# Antibody Fv variants against a selenoprotein W-related protein

The target is a selenoprotein W-related protein from Halobacteriales.

Target sequence, possibly a single domain: MPRVNIEYCAPCRLAGEATETRRVLADWLGQRHDLNVSCSPSSEELFCVSVDGDRVWCTDPDDRIDPFEAVAAVRSQLA

Starting Fv, with heavy (H:) and light (L:) chains each numbered sequentially: VH: QVQLVQSGAEVKKPGASVKVSCKAFGYTFTKYWIHWVRQAPGQGLEWVGWINADTGLTNYAQKFQGRVTMTRDTSISTAYMELSRLRSDDTAVYYCAREDIEYFSLEIWGQGTMVTVSS VL: DIQMTQSPSSVSASVGDRVTIACRASESVYKGLNWYQQRPGKAPQLLIYAASKLESGVPSRFSGSGSGTDFTLTINSLQPEDFATYYCQQNYPGIPTFGGGTKLEIK

Here is the predicted structure of the unmutated complex.
């Protein structure tokens, strides 16, 4: 079972974005893959998604966070 | 060249079944998912289902659940769609299409297979 | 299932015109929205994916925009070969649905 983790800048107030990204990943990929999606707060200024410990998508916390780009990156890794 | 080549047109009576094939060329068949989409004459596009070419896992539109079966044979890079208990409103062109790995778009389409159901 | 509403159902325009086609989803699909062109008697062809990304080989006069529920396909400087039917399609949450199509007729 692939483990997907969302590491997000907690001081940047991105917990809502992380929760939304977790839900979007579960919705898009949960019907096609058996995966575990979790969120991890970080003190670093980052927003990153990893699959089994490998970061597959990162964006600047100041940019608009688009969960669909995260889905695309995770899906590509799970091939 | 990457392409999908479908089997030829079919004419069926109500109550029969039809099995349409979709042979893949120019790529690793098991790496991509295949969708089936139909189009009745003069109408829009209607999704029928998808198959994971690697695992054989399927997902069907609710209206076809119980009447459609999608399979594949990885040794010949071919996907199949079988529709049973045909009725006149199943008359349509049936397309297979390959789903993009990253963005779930239907990048590559077969030429279509006309299935006509008439008494 | 997410309903896709496409408007207008048809449009007549002249070569050189700018044409805009709208697509609305019944709930948010983020940027998971694709556009297809279908010429008469042919299979559909992908134009735009992820709301705004052009498929390889698609002319730059085509553009897509939007996110969430409201999306637009724009053709700048319409050409005779653009006479076709256009479909939007979403694939979130993994059960694809298509808009009803927009037939573009050249005056």
């Amino acid at each position: 079972m692939p483990r997907v983790n969302i590491e997000y800048c907690a001081p940047c107030r991105l917990a809502g974005e992380a929760t939304e990204t977790r839900r979007v990943l579960a919705d898009w990929l949960g019907q096609r893959h058996d995966l575990n999606v979790s969120c991890s707060p970080s003190s670093e200024e980052l927003f990153c998604v990893s699959v089994d410990g490998d970061r597959v998508w990162c964006t600047d916390p100041d940019d608009r966070i688009d969960p669909f780009e995260a889905v695309a990156a995770v899906r590509s890794q799970l091939a | 060249q990457v392409q999908l080549v479908q089997s030829g047109a079919e004419v069926k009576k109500p109550g029969a079944s039809v099995k349409v094939s979709c042979k893949a060329f120019g790529y690793t068949f098991t790496k991509y998912w295949i969708h089936w989409v139909r189009q009745a004459p003069g109408q829009g596009l209607e999704w029928v289902g998808w198959i994971n070419a690697d695992t054989g896992l399927t997902n069907y539109a609710q209206k076809f659940q119980g009447r459609v079966t999608m399979t594949r044979d990885t040794s010949i890079s071919t996907a199949y769609m079988e529709l049973s208990r045909l009725r006149s409103d199943d008359t349509a062109v049936y397309y297979c299409a390959r789903e993009d790995i990253e963005y779930f778009s239907l990048e590559i389409w077969g030429q279509g297979t006309m299935v006509t159901v008439s008494s | 299932d997410i309903q896709m509403t496409q408007s207008p159902s048809s449009v007549s325009a002249s070569v050189g015109d700018r044409v805009t086609i709208a697509c609305r989803a019944s709930e948010s699909v983020y940027k998971g929205l694709n556009w297809y062109q279908q010429r008469p008697g042919k299979a559909p062809q992908l134009l735009i994916y992820a709301a705004s990304k052009l498929e390889s080989g698609v002319p730059s006069r085509f553009s897509g925009s939007g996110s969430g529920t409201d999306f637009t396909l724009t053709i700048n400087s319409l050409q005779p070969e653009d006479f076709a039917t256009y479909y939007c399609q979403q694939n979130y949450p993994g059960i694809p649905t298509f808009g009803g199509g927009t037939k573009l007729e050249i005056k």

All structures and outcomes here are computed, so predictions rather than measurements decide each comparison.

## 1. Phenylalanine in place of L:Lys31

L:Lys31, in CDR-L1, lies against target Asp66 and Phe68 and forms a salt bridge with the aspartate. The replacement is predicted to weaken binding relative to the starting design. The mutant has no reliable pose, but losing the charge pair is a plausible cause.

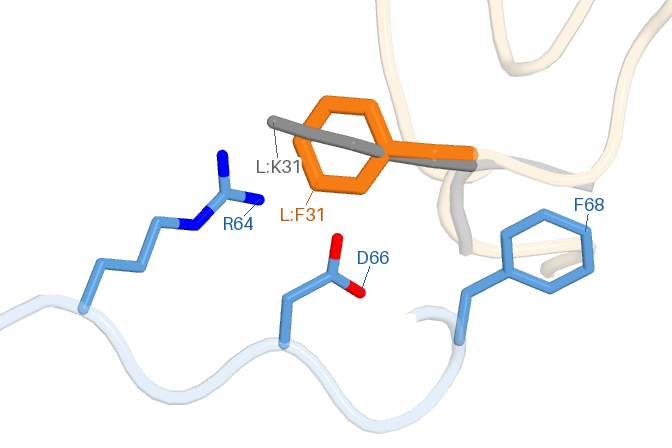
Phenylalanine (orange) in place of L:Lys31 (gray), with target Arg64, Asp66 and Phe68 (blue). These views use one predicted model apiece and draw its polar contacts as dashes; the discussion ignores those that don't recur across predictions.

## 2. Isoleucine in place of L:Tyr92

In CDR-L3, L:Tyr92 touches target Asp27 and Trp28 and hydrogen-bonds to Asp27. Predicted affinity is about the same with isoleucine, and tyrosine stays. Isoleucine contacts target Trp28 and Phe68, while L:Tyr30 trades its bond to target Arg23 for contact with Trp28, and L:Lys31 loses its packing against target Asp66. These gains and losses may cancel.

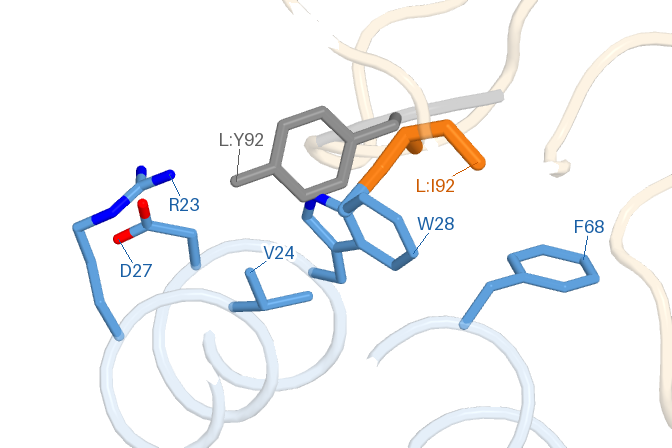
Isoleucine in place of L:Tyr92, with target Asp27, Trp28 and Phe68.

## 3. Tryptophan in place of H:Glu99

H:Glu99, in CDR-H3, forms salt bridges with target Arg32 and Arg75. Tryptophan is expected to reduce affinity sharply, and the mutant cannot be placed with confidence. A bulky neutral ring probably leaves the arginines without their countercharge and may also crowd them.

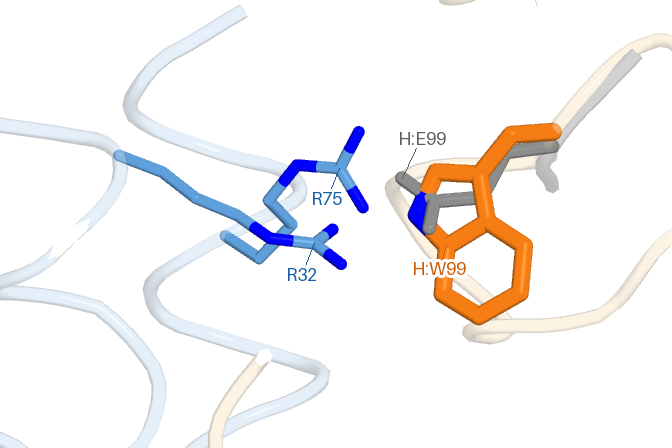
Tryptophan in place of H:Glu99, overlaid on the earlier design's pose, with target Arg32 and Arg75.

## 4. Tyrosine in place of L:Lys31

This mutant again alters the lysine that pairs with target Asp66 and touches Phe68. It is predicted to impair binding, and its pose is uncertain. Both aromatic replacements fare worse, suggesting that positive charge is worth more here than a ring.

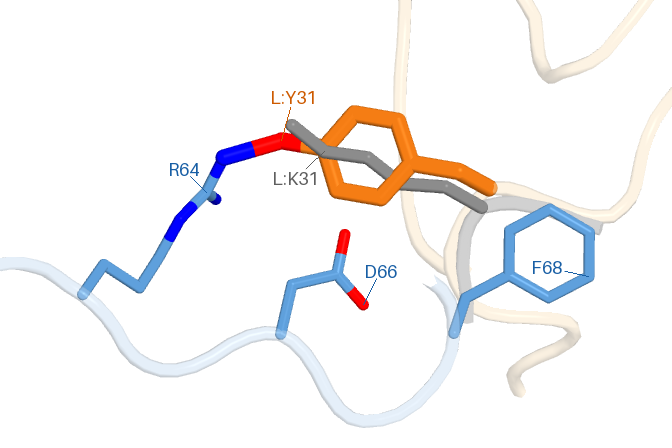
Tyrosine in place of L:Lys31, near target Arg64, Asp66 and Phe68.

## 5. Glutamine in place of H:Ile101

H:Ile101, in CDR-H3, meets target Arg75 through a backbone hydrogen bond. Glutamine is predicted to strengthen binding, making this the best design so far. The new residue rests against target Ala79. A flexible polar side chain may suit this spot just beyond the target helix better than a branched hydrocarbon.

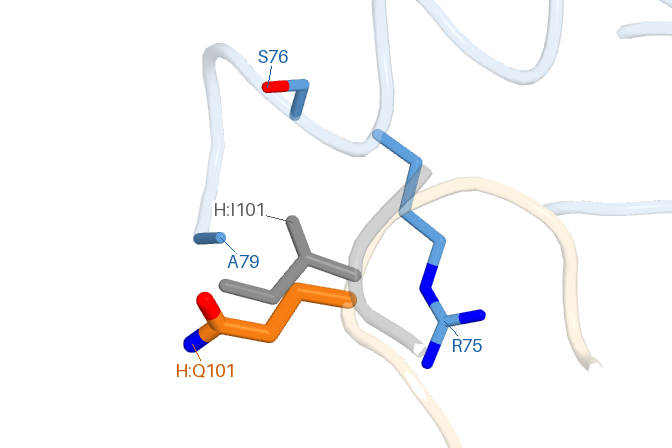
Glutamine in place of H:Ile101, with target Arg75, Ser76 and Ala79.

## 6. Glutamine in place of H:Glu102

The neighboring H:Glu102 sits against Ala72 and Ser76 on the target helix. The replacement is expected to enhance affinity and is carried forward. Glutamine keeps those contacts and adds a hydrogen bond to the backbone of Ala72. The likely advantage is that an amide can donate a hydrogen bond, which a carboxylate cannot.

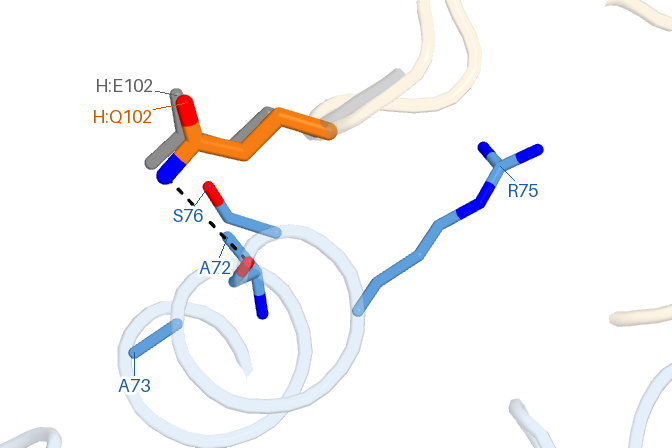
Glutamine in place of H:Glu102, beside target Ala72, Ala73, Arg75 and Ser76.

## 7. Tyrosine in place of H:Trp33

H:Trp33, in CDR-H1, lies against target Arg32. Tyrosine is predicted to improve binding and joins both glutamines in the best design so far. It touches the same arginine, so the contacts do not explain the gain, though the smaller ring may fit more comfortably.

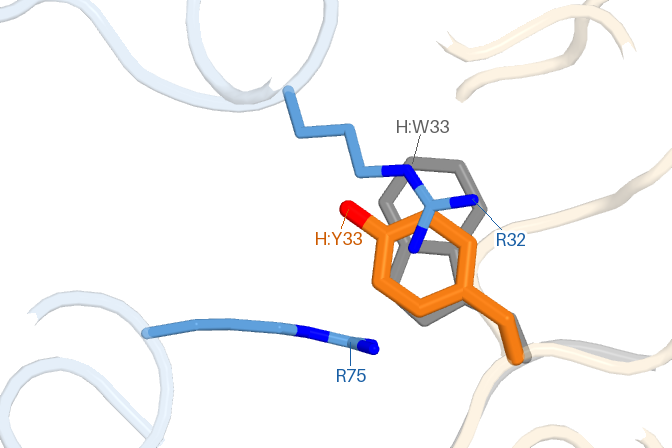
Tyrosine in place of H:Trp33, with target Arg32 and Arg75.

## 8. Isoleucine in place of L:Tyr92, with the updated heavy chain

L:Tyr92 still hydrogen-bonds to target Asp27 and touches Asp27 and Trp28. In this background, isoleucine is predicted to weaken binding. It contacts only Trp28, while L:Asn91 loses its packing there and L:Lys53 loses a salt bridge to target Glu69. The contact with target Phe68 seen in mutant 2 is absent, which may leave the loss of Asp27 uncompensated.

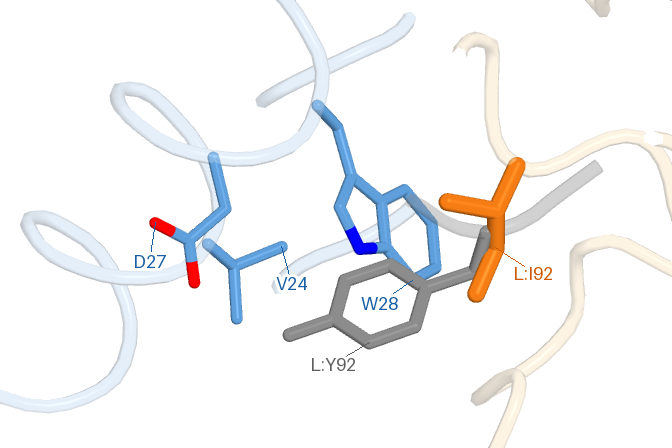
Isoleucine in place of L:Tyr92, with target Val24, Asp27 and Trp28.

## 9. Arginine in place of L:Tyr92

The same tyrosine, beside target Asp27 and Trp28, now gives way to a positive side chain. Expected affinity hardly changes, and tyrosine is retained. Arginine touches both residues but lacks the hydrogen bond. L:Asn91 switches from packing to hydrogen bonding with Trp28, and H:Gln101 leaves target Ala79. Preserving contact with Asp27 may be why arginine is tolerated where isoleucine now is not.

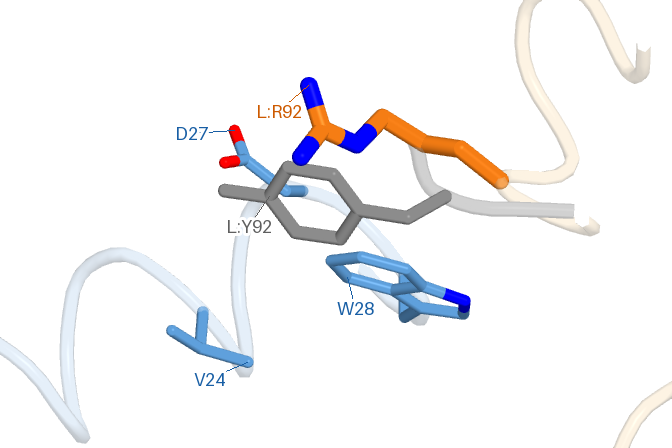
Arginine in place of L:Tyr92, near target Val24, Asp27 and Trp28.

## 10. Lysine in place of H:Tyr103

H:Tyr103, in CDR-H3, covers target Phe68 and Ala72. This mutant is predicted to impair binding severely and yields no trustworthy pose. Lysine probably cannot match the broad face that a ring offers this nonpolar patch.

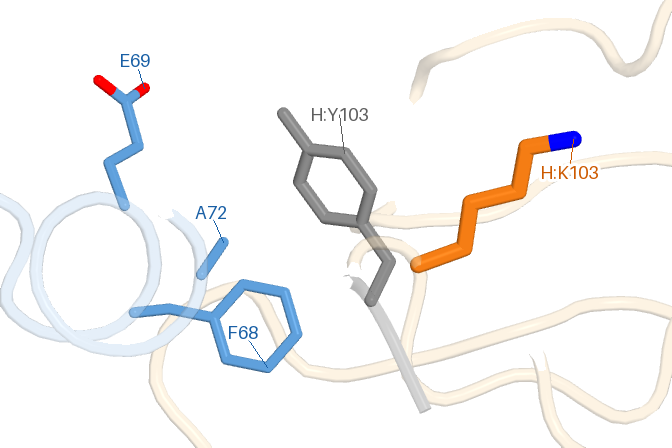
Lysine in place of H:Tyr103, with target Phe68, Glu69 and Ala72.

## 11. Glutamate in place of H:Phe104

H:Phe104, also in CDR-H3, nestles among target Trp28, Arg32, Phe68, Val71 and Arg75. Glutamate is expected to reduce affinity greatly. It forms salt bridges with both arginines and a hydrogen bond to Trp28, but no longer reaches Phe68 or Val71, and H:Asp100 loses its backbone bond to Arg75. The new polar contacts apparently cannot repay the lost packing and the cost of burying a charge.

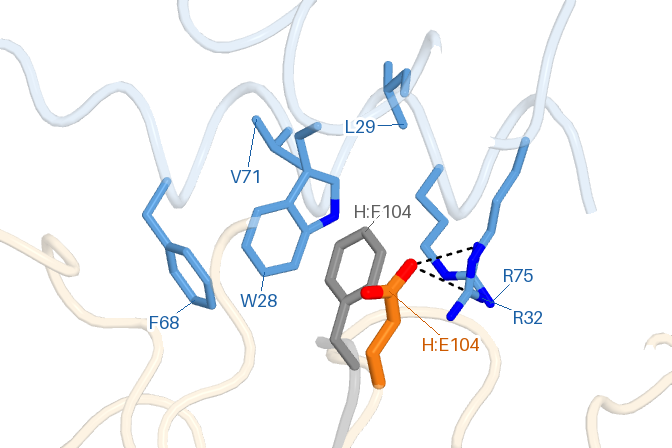
Glutamate in place of H:Phe104, among target Trp28, Arg32, Phe68, Val71 and Arg75.

## 12. Arginine in place of H:Tyr103

Here arginine replaces the ring lying over target Phe68 and Ala72. It is predicted to weaken binding substantially, and the mutant's placement is unreliable. Together with the lysine result, this suggests that the site favors aromatic packing over positive charge, despite the nearby target Glu69.

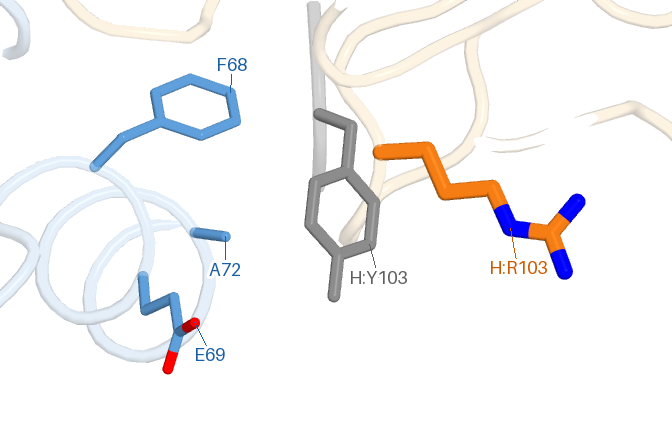
Arginine in place of H:Tyr103, beside target Phe68, Glu69 and Ala72.

## 13. Glutamine in place of H:Asp100

H:Asp100, in CDR-H3, makes a backbone hydrogen bond to target Arg75. The replacement is expected to reduce affinity. That bond survives, while H:Gln101 loses contact with target Ala79 and L:Tyr30 gains a hydrogen bond to target Arg23. These shifts offer no clear explanation; aspartate may help shape the loop.

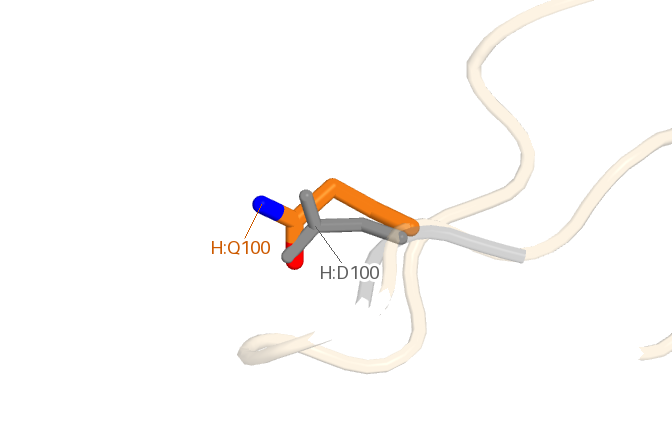
Glutamine in place of H:Asp100, with no target residue close enough to draw.

## 14. Proline in place of L:Gly94

L:Gly94, in CDR-L3, only grazes target Gln31. Proline is predicted to strengthen binding and enters the best design so far. It makes a backbone hydrogen bond to Gln31. L:Tyr30 gains a hydrogen bond to target Arg23 and contact with Trp28, L:Asn91 exchanges packing for a backbone bond to Trp28, and H:Gln101 leaves target Ala79. Proline's rigidity plausibly holds the loop in a favorable shape.

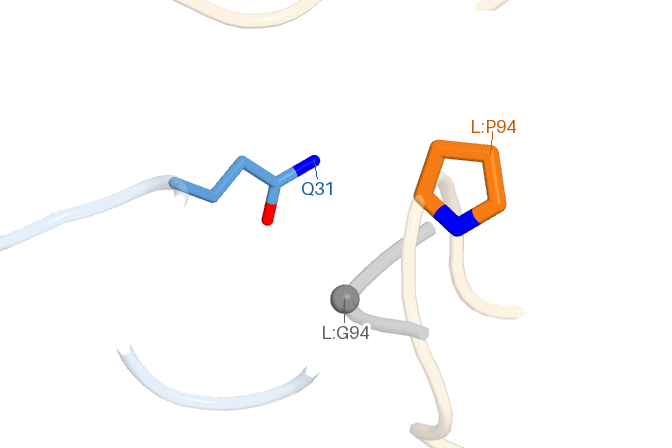
Proline in place of L:Gly94, with the old binder overlaid on the new pose beside target Gln31.

## 15. Asparagine in place of L:Ala50

L:Ala50, in CDR-L2, touches target Phe68. Asparagine is predicted to impair binding. It keeps that contact and hydrogen-bonds to target Glu69, but Glu69 loses its hydrogen bond with H:Tyr103 and its salt bridge with L:Lys53. L:Tyr92 also loses a bond to target Arg23, while H:Gln101 regains target Ala79. The amide seems to displace better partners for Glu69.

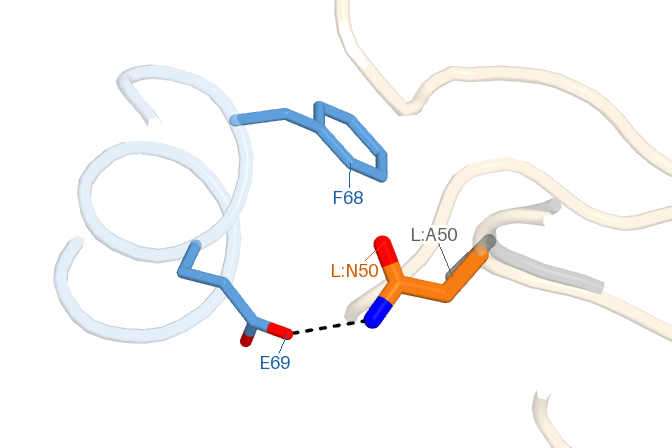
Asparagine in place of L:Ala50, with target Phe68 and Glu69.

## 16. Glutamate in place of H:Trp50

H:Trp50, in CDR-H2, rests against target Gln31 and Arg32. Predicted binding is essentially unchanged, so tryptophan stays. Glutamate forms a salt bridge with Arg32, which may offset both the lost ring packing and a lost hydrogen bond between L:Tyr92 and target Arg23.

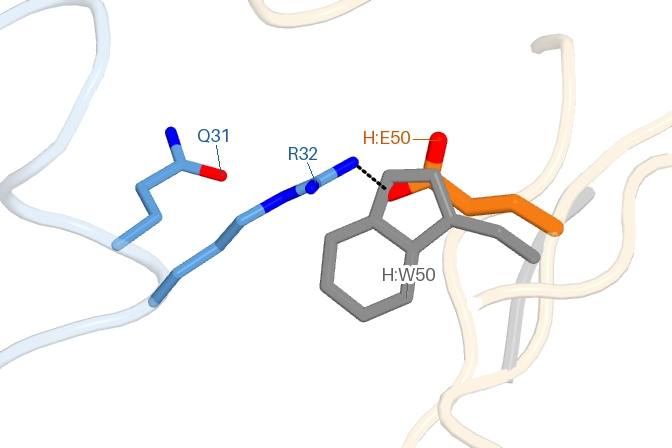
Glutamate in place of H:Trp50, near target Gln31 and Arg32.

## What the predictions favor

The best design overall carries H:Tyr33, H:Gln101, H:Gln102 and L:Pro94. Together these are expected to enhance affinity greatly over the starting design, and the interface is modelled with confidence.

Final sequence: VH: QVQLVQSGAEVKKPGASVKVSCKAFGYTFTKYYIHWVRQAPGQGLEWVGWINADTGLTNYAQKFQGRVTMTRDTSISTAYMELSRLRSDDTAVYYCAREDQQYFSLEIWGQGTMVTVSS VL: DIQMTQSPSSVSASVGDRVTIACRASESVYKGLNWYQQRPGKAPQLLIYAASKLESGVPSRFSGSGSGTDFTLTINSLQPEDFATYYCQQNYPPIPTFGGGTKLEIK

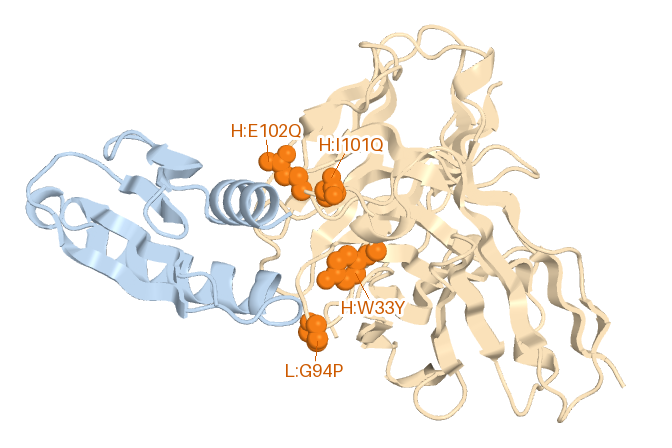
The final complex, with the target pale blue, the binder pale orange and side chains that differ from the start as orange spheres.

The predictions put CDR-H3 at the center of the interface. They favor an acid at H:99 for target Arg32 and Arg75, an aromatic ring at H:103 over target Phe68 and Ala72, and a hydrophobic ring at H:104 among target Trp28, Phe68 and Val71. Aspartate is preferred at H:100, and neutral amides at H:101 and H:102. Beside target Arg32, tyrosine suits H:33, while H:50 accepts tryptophan or glutamate.

In the light chain, they favor lysine at L:31 near target Asp66, a small side chain at L:50 and proline at L:94. Tyrosine or arginine serves at L:92 against target Asp27 and Trp28. L:Tyr30 and L:Lys53 also contact the target, though neither is varied.

The predictions argue most strongly against a bulky neutral residue at H:99, positive charge at H:103 and negative charge at H:104. They also disfavor aromatics at L:31, and new polar contacts that come at the expense of central packing or the existing bonds to target Glu69.